User: I'm looking at a substrate-binding domain-containing protein from Micrococcales as the target for a 69-residue minibinder. What chemical problem does this site pose? These are the sequences I'm starting from.
Target: MTVLRGDFTRASGRRAAEELLAAGVPAALIAANDQMALGALDVLRGAGIRVPDDVLVTGFDGIEAAALSQPPLTTIRQPMIDLGRAAVQVLARRLENAEADPVVARLPLQILLRESSQRPV
Starting binder: MYFQAPLDEEKILKSKKPKNFVFDPNDDDSDNIIELLILVQYLLEYGDEEEVEEFAKKNGVVFIYFSDS

Predicted complex (target, then binder):
Amino acid sequence: MTVLRGDFTRASGRRAAEELLAAGVPAALIAANDQMALGALDVLRGAGIRVPDDVLVTGFDGIEAAALSQPPLTTIRQPMIDLGRAAVQVLARRLENAEADPVVARLPLQILLRESSQRPV
Amino acid sequence: MYFQAPLDEEKILKSKKPKNFVFDPNDDDSDNIIELLILVQYLLEYGDEEEVEEFAKKNGVVFIYFSDS
Repeated sequence: MTVLRGDFTRASGRRAAEELLAAGVPAALIAANDQMALGALDVLRGAGIRVPDDVLVTGFDGIEAAALSQPPLTTIRQPMIDLGRAAVQVLARRLENAEADPVVARLPLQILLRESSQRPV
Repeated sequence: MYFQAPLDEEKILKSKKPKNFVFDPNDDDSDNIIELLILVQYLLEYGDEEEVEEFAKKNGVVFIYFSDS
């Protein structure tokens, strides 16, 4: 088992983790978004599986709930505020210079390293 | 303690490729987790299903990702 399917919802993450428990706990469980990762944490915690001690769990998005979970969830954040500023800056440049090429803004992804993938010292 | 680290995808992918990466779940070094996550993001964006499954099988990783079926 290498891939579980979900629909980006917390409920689908719970269902995926229930399938995982039947097949055996991997070294790491990587969810495509935080909601599914949080659903997996719900199920793993209820089953007595220790995160990170038994399995590492990570997500994606950087939602606030990921910082408040048990354990707090390692995730990847694209800064939404910085994306908004970049879009406004592109628009402002186009208003000042109609021939300006579109700016392709590449903001670095930020890894928010938390206890779900990091054992305490 | 929680911290943020900038992700330099191009630099890390130049140093290691997904097929050459071996994840050690017993290594507590945060760089090991950071490299894993960078390569996963690369694979989820640019890889096909076979590349993702091969990487996951090799490294003891399970993904939860979207399926419309």

Advisor: The site is mostly oily, with strand backbone that needs hydrogen-bonding partners. Target residues Leu4, Ile30, Ile111 and Leu113 want greasy neighbours, while Arg5 and Arg119 add positive charge at the edges. The starting binder lays helix 2 and a strand, residues 62 to 65, across this surface. The structures are models, and every verdict on binding here comes from a computed interface score, not an experiment. This design is our first baseline.

User: Kindly let me know what you would expect Ile33Tyr+Glu53Tyr to do to the strength of binding, if anything.

Advisor: Probably weaken it, with a large predicted loss, so the baseline stays. In the baseline, binder Ile33 sits on helix 2 against target Ser117, and Glu53 on helix 3 only grazes Thr2 and Val3. The mutant has no reliably predicted placement, so its new contacts can't be read. Two bulky aromatic rings may be too large for these spots, but the pair can't be separated.

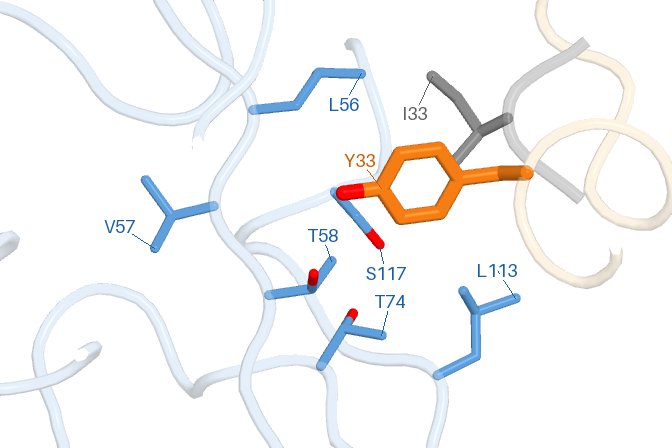
Ile33Tyr near target Thr58, Leu113 and Ser117, with the old side chain gray, the new one orange and the target's residues blue. The close-ups each come from a single predicted structure, whose polar contacts are dashed; the text goes by what most predictions agree on, which may be fewer bonds.

User: Does Leu36Arg+Tyr65Phe improve binding to the target?

Advisor: No, predicted binding gets much worse, and the baseline is kept. Binder Leu36, on helix 2, rests against target Ile30. Tyr65, on the binder's strand, pairs through its backbone with target Leu4 and Gly6. The model again loses a trustworthy pose. A charged arginine facing oily Ile30 is a plausible cause, though the mutant doesn't isolate it from Tyr65Phe.

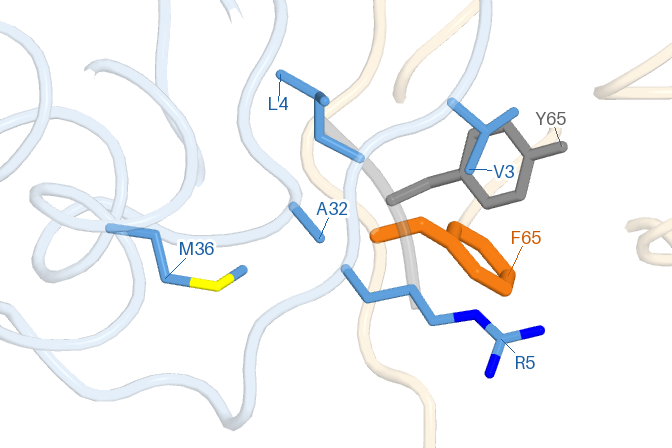
Tyr65Phe beside target Leu4, Arg5 and Met36.

User: Is binding to the target enhanced by the Gln4Glu+Leu7Glu variant?

Advisor: No, it is predicted to be essentially unaltered, so the baseline doesn't change. Binder Gln4 and Leu7, near the start of the chain, make only marginal contact with target residues 108 to 111. Glu4 stays marginal and Glu7 reaches nothing steadily. Nearby, binder Phe3 and Ala5 gain backbone hydrogen bonds to target Ile111 and Leu109, while Leu37 loses its contact with Ile111. These gains and losses may roughly cancel.

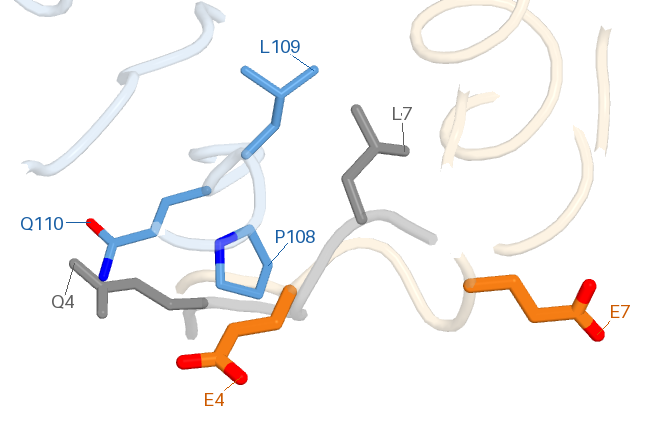
Gln4Glu and Leu7Glu near target Pro108, Leu109 and Gln110, with the old binder laid onto the new pose.

User: What would you expect Pro25Lys+Leu37Met to do to the strength of binding?

Advisor: Probably nothing, by the prediction; the baseline stays. Binder Pro25, in a loop, touches target Ala27 and hydrogen-bonds to Arg119 through its backbone. Lys25 keeps both and adds a side-chain hydrogen bond to the backbone of target Asp54, but its positive charge lies near that of Arg119, which may offset the gain. On helix 2, Met37 keeps Leu37's contacts with target Thr58 and Ile111 and adds Thr74, Thr75 and Ile76.

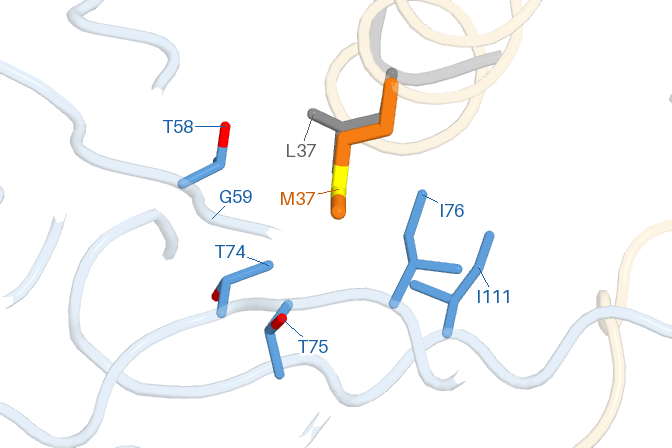
Leu37Met against target Thr58, Ile76 and Ile111, with the old binder laid onto the new pose.

User: Does Ser15Glu+Val62Ala+Phe63Ile improve binding?

Advisor: Yes, it is predicted to, and this mutant becomes the baseline. Binder residue 15 has no steady target contact before or after. On the binder's strand, Ala62 gives up Val62's contacts with target Thr2, Leu4 and Leu29 but keeps Leu20 and Pro26. Ile63 gives up Phe63's contact with Ile30. Both keep their backbone hydrogen bonds to the target. Smaller side chains may let the strand settle more easily, though the three mutations can't be ranked.

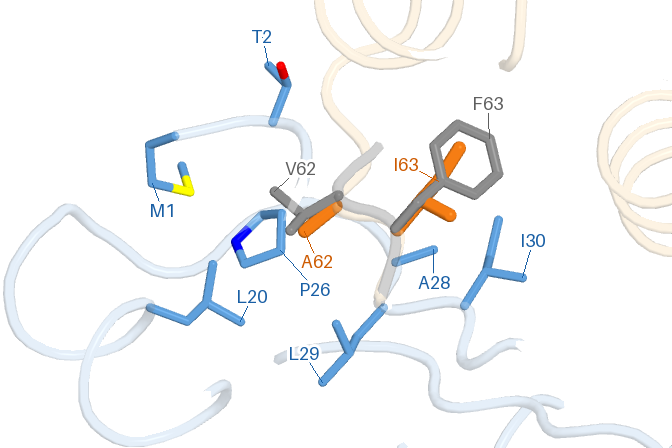
Val62Ala and Phe63Ile beside target Thr2, Leu20, Pro26 and Ile30.

User: Is binding enhanced by the Glu9Thr+Glu49Gln variant?

Advisor: No, the prediction is essentially unaltered, and the baseline stands. Binder Glu9, on helix 1, touches target Leu109, and the shorter Thr9 hardly does. On helix 3, Glu49 forms a salt bridge with target Arg5 that neutral Gln49 can't make. Binder Phe23 also loses Ala27 and Ala28. Contacts only disappear here, so they don't explain why the score holds.

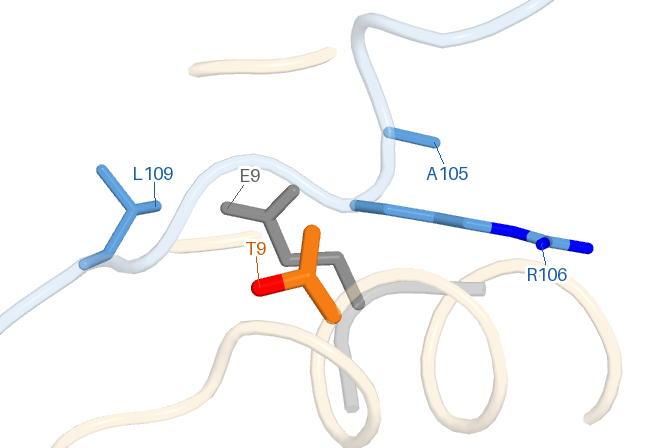
Glu9Thr near target Ala105, Arg106 and Leu109.

User: What would you expect from Leu36Tyr+Ala62Tyr?

Advisor: Probably much weaker binding, by the prediction, so the baseline is kept. Leu36 sits against target Ile30, while Ala62 touches Leu20 and Pro26 and pairs through its backbone with Ala28 and Ile30. With both tyrosines, no dependable pose emerges. The likeliest reason is bulk where small or compact side chains had fitted, but either tyrosine could be responsible.

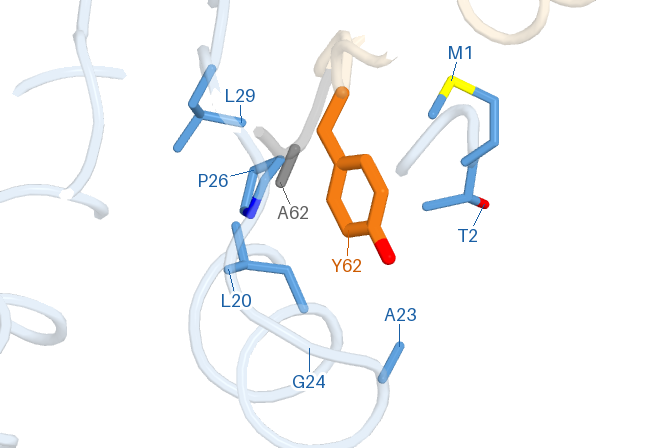
Ala62Tyr near target Leu20, Pro26 and Leu29.

User: Does Glu9Gln+Leu36Phe improve binding to the target?

Advisor: No, it is predicted to make binding worse, and the baseline remains. Gln9 actually gains: it touches target Pro108 as well as Leu109 and hydrogen-bonds to Leu109's backbone. Phe36 keeps Leu36's contact with Ile30. Elsewhere, binder Phe23 loses Ala27 and Ala28, and Val61 loses Ile30. The larger ring at 36 may disturb its surroundings, but that is only an inference from a paired change.

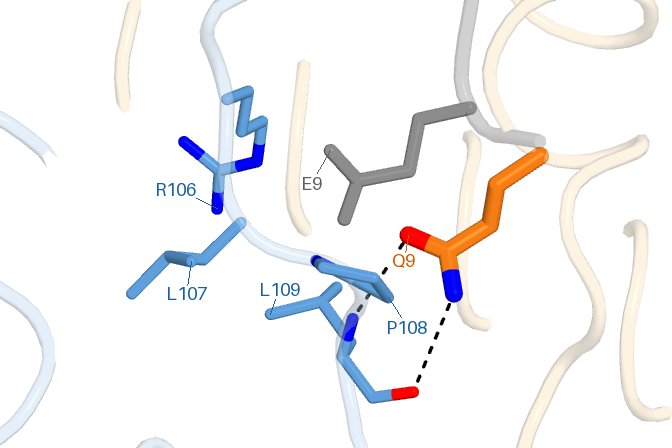
Glu9Gln near target Arg106, Pro108 and Leu109.

User: Is binding enhanced by the Leu37Met+Ser67Pro variant?

Advisor: Yes, predicted binding is enhanced, and this mutant becomes the baseline. Met37 again reaches target Thr74 and Thr75 while keeping Thr58, Ile76 and Ile111. In the loop after the binder's strand, Pro67 still touches target Arg5 but loses Ser67's hydrogen bond to it. Binder Phe3 also gains Leu113. Methionine's long, flexible side chain may help through its extra contacts, yet Ser67Pro could contribute too.

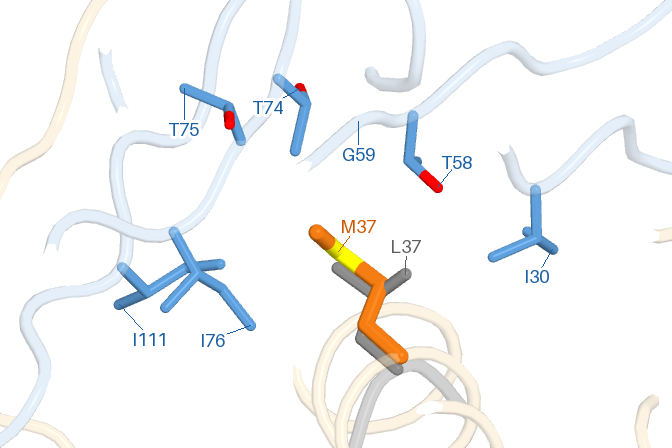
Leu37Met against target Thr58, Thr74, Thr75 and Ile111.

User: What would you expect Pro25Lys+Val61Met to do?

Advisor: Probably weaken binding, by the prediction, so the baseline stays. Lys25 keeps Pro25's contact with target Ala27 and its backbone hydrogen bond to Arg119, this time without reaching Asp54. Met61, in the loop before the strand, still touches Ala28 as Val61 did. On helix 2, Ile33 loses Thr58 and Ile34 loses Leu113. Those lost oily contacts may account for the drop, but neither mutation is singled out.

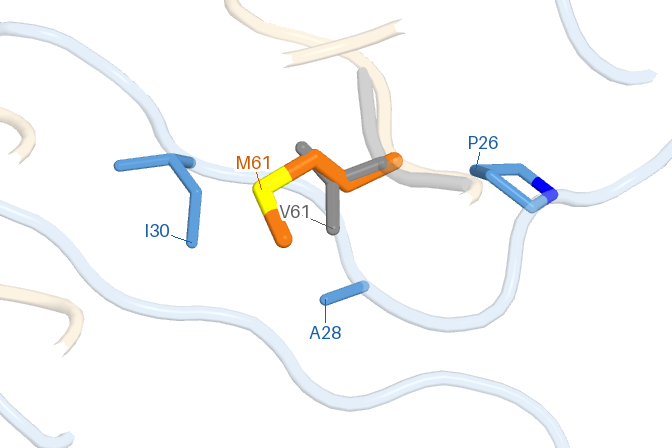
Val61Met near target Pro26, Ala28 and Ile30.

User: Does Phe23Glu+Glu53Met+Ile63Asn improve binding?

Advisor: No, it makes predicted binding much worse, and the baseline is kept. Binder Phe23 touches target Ala28, Glu53 touches Val3, and Ile63 pairs through its backbone with Thr2 and Leu4. The mutant has no confidently modelled pose. Putting a charge at 23 and a polar group at 63 probably suits this oily region poorly, though the three changes arrive together.

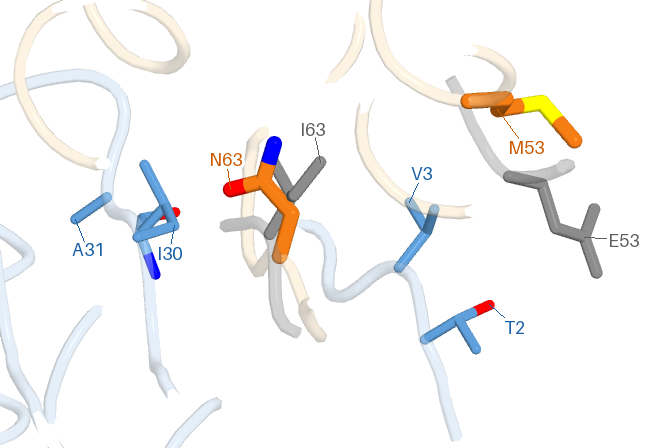
Ile63Asn and Glu53Met near target Thr2, Val3 and Ile30, with the variant laid onto the earlier design's pose.

User: Is binding enhanced by the Gln41Val+Ile63Met variant?

Advisor: No, it is predicted to be diminished, so the baseline doesn't move. Val41, on helix 2, still touches target Phe60 as Gln41 did, and Met63 keeps the backbone hydrogen bonds to Thr2 and Leu4. Binder Leu7 even gains Ile111, and Glu9 gains a salt bridge with Arg106. The contacts don't explain the loss.

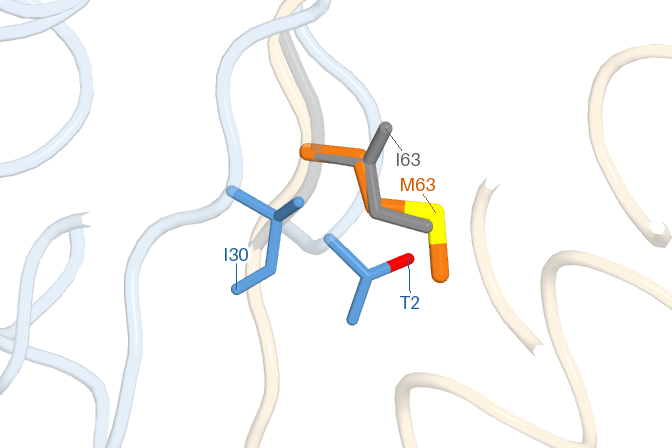
Ile63Met near target Thr2 and Ile30.

User: And Ala5Val+Ile63Ala+Ile64Val: what would you expect?

Advisor: Probably weaker binding, again a prediction, and the baseline stays. Val5 keeps its backbone hydrogen bond to target Ile111 and adds contact with Leu113, but binder Phe3 loses Leu113. Ala63 keeps its backbone pairing. Val64 keeps every listed contact of Ile64, including Leu4, Leu29 and Met36. Trimming 63 and 64 may cost some oily surface, but the trio doesn't show which change matters.

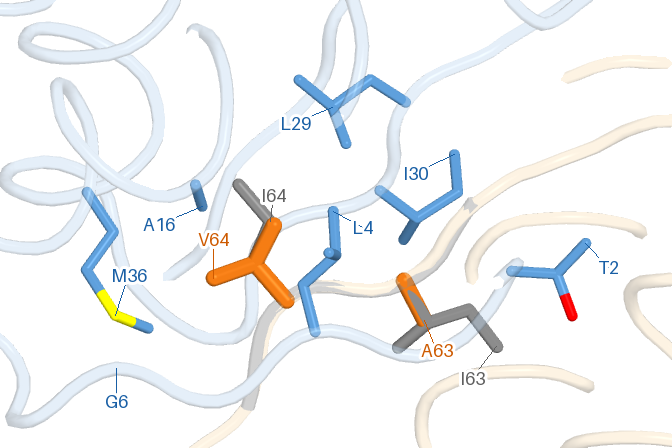
Ile64Val and Ile63Ala near target Thr2, Leu4, Leu29 and Met36.

User: Does Gln41Arg+Phe66Asn improve binding to the target?

Advisor: Yes, by a large predicted margin, and this mutant becomes the baseline. Arg41 still touches target Phe60, now with a positive charge beside the ring. In the loop after the strand, Phe66 had touched Gly6, Asp7 and Phe8, while Asn66 keeps only Phe8. A small polar residue may suit this edge, near charged Asp7, better than an exposed ring. The credit belongs to the pair.

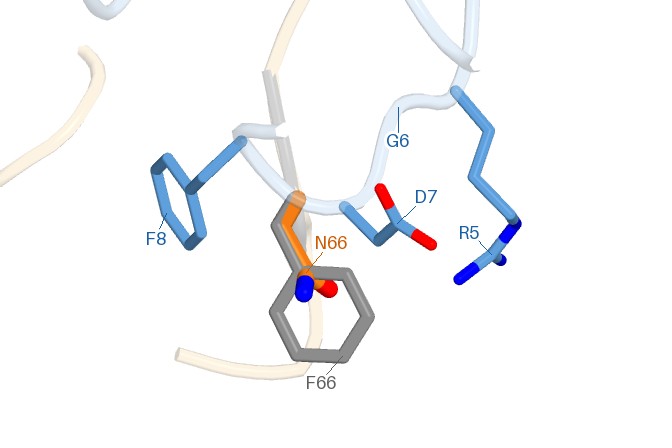
Phe66Asn near target Gly6, Asp7 and Phe8.

User: Is binding enhanced by the Asn20Tyr+Asp29Glu variant?

Advisor: No, it is essentially unaltered in the prediction, and the baseline stays. Both binder residues lie in loops and have no steady target contact before or after, which probably explains the small effect.

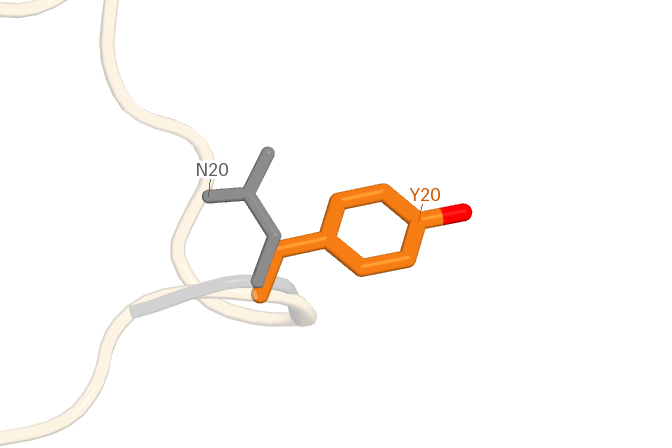
Asn20Tyr, with no target residue close enough to be drawn.

User: What would you expect Leu36Asp+Glu53Asn to do?

Advisor: Probably weaken binding greatly, by the prediction, so the baseline is kept. Asp36 swaps the oily contact with target Ile30 for a salt bridge with Arg94, and the whole pose shifts. Asn53 still touches Val3. Binder Phe3 loses both its backbone hydrogen bond and its packing at Leu113. A negative charge at 36 probably disfavours the original oily fit, though Glu53Asn came with it.

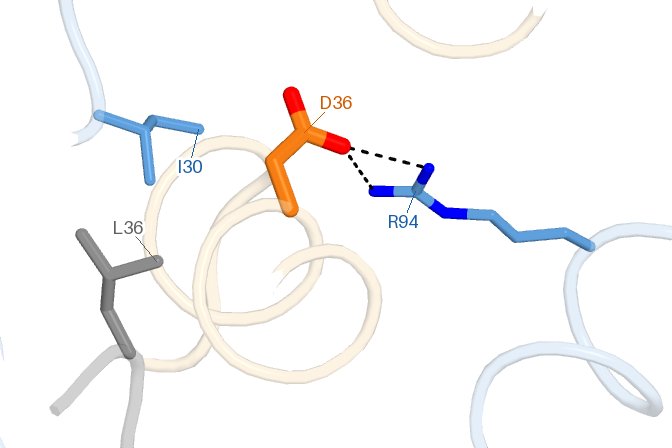
Leu36Asp near target Ile30 and Arg94, with the old binder laid onto the new pose.

User: So which design finishes on top, and what does this target want from a binder?

Advisor: The Gln41Arg+Phe66Asn mutant finishes on top, predicted to bind far better than the starting design. It also carries Ser15Glu, Val62Ala, Phe63Ile, Leu37Met and Ser67Pro.
Final binder: MYFQAPLDEEKILKEKKPKNFVFDPNDDDSDNIIELMILVRYLLEYGDEEEVEEFAKKNGVAIIYNPDS

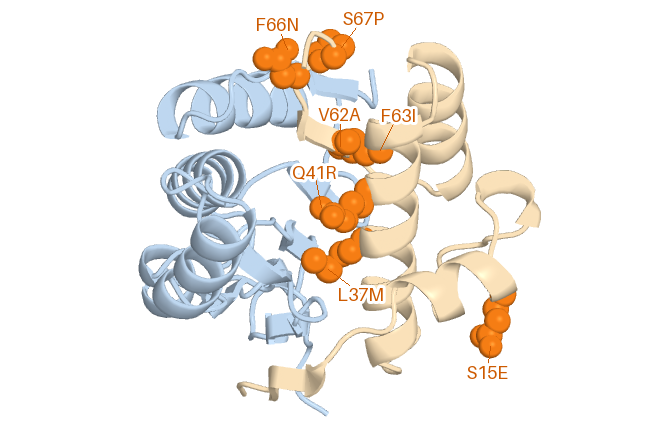
The whole final complex, target pale blue and binder pale orange, with the side chains that differ from the start as orange spheres.

The predictions favor an oily helix 2. Ile33, Ile34, Leu36, Met37, Val40 and Leu44 face target residues such as Ile30, Thr58, Ile111 and Leu113. Leucine at 36 looks especially worth keeping: arginine, tyrosine, phenylalanine and aspartate all appear in losing mutants, though never alone. Methionine at 37 is neutral in one pair and part of a gain in another.

The binder's strand, 62 to 65, needs its backbone free to pair with target residues 2 to 6 and 28 to 32. Small Ala62 and branched Ile63 belong to a winning trio. Tyrosine at 62, and asparagine, methionine or alanine at 63, appear only in losing combinations.

At the edges, Arg41 beside target Phe60 and Asn66 beside Phe8 are favored as a pair, while valine at 41 sits in a losing one. Avoid charge or extra bulk against Ile30, and bulk at 62. Don't count on a new contact to pay for itself: Gln9 and Asp36 both gain polar bonds in mutants predicted to bind worse.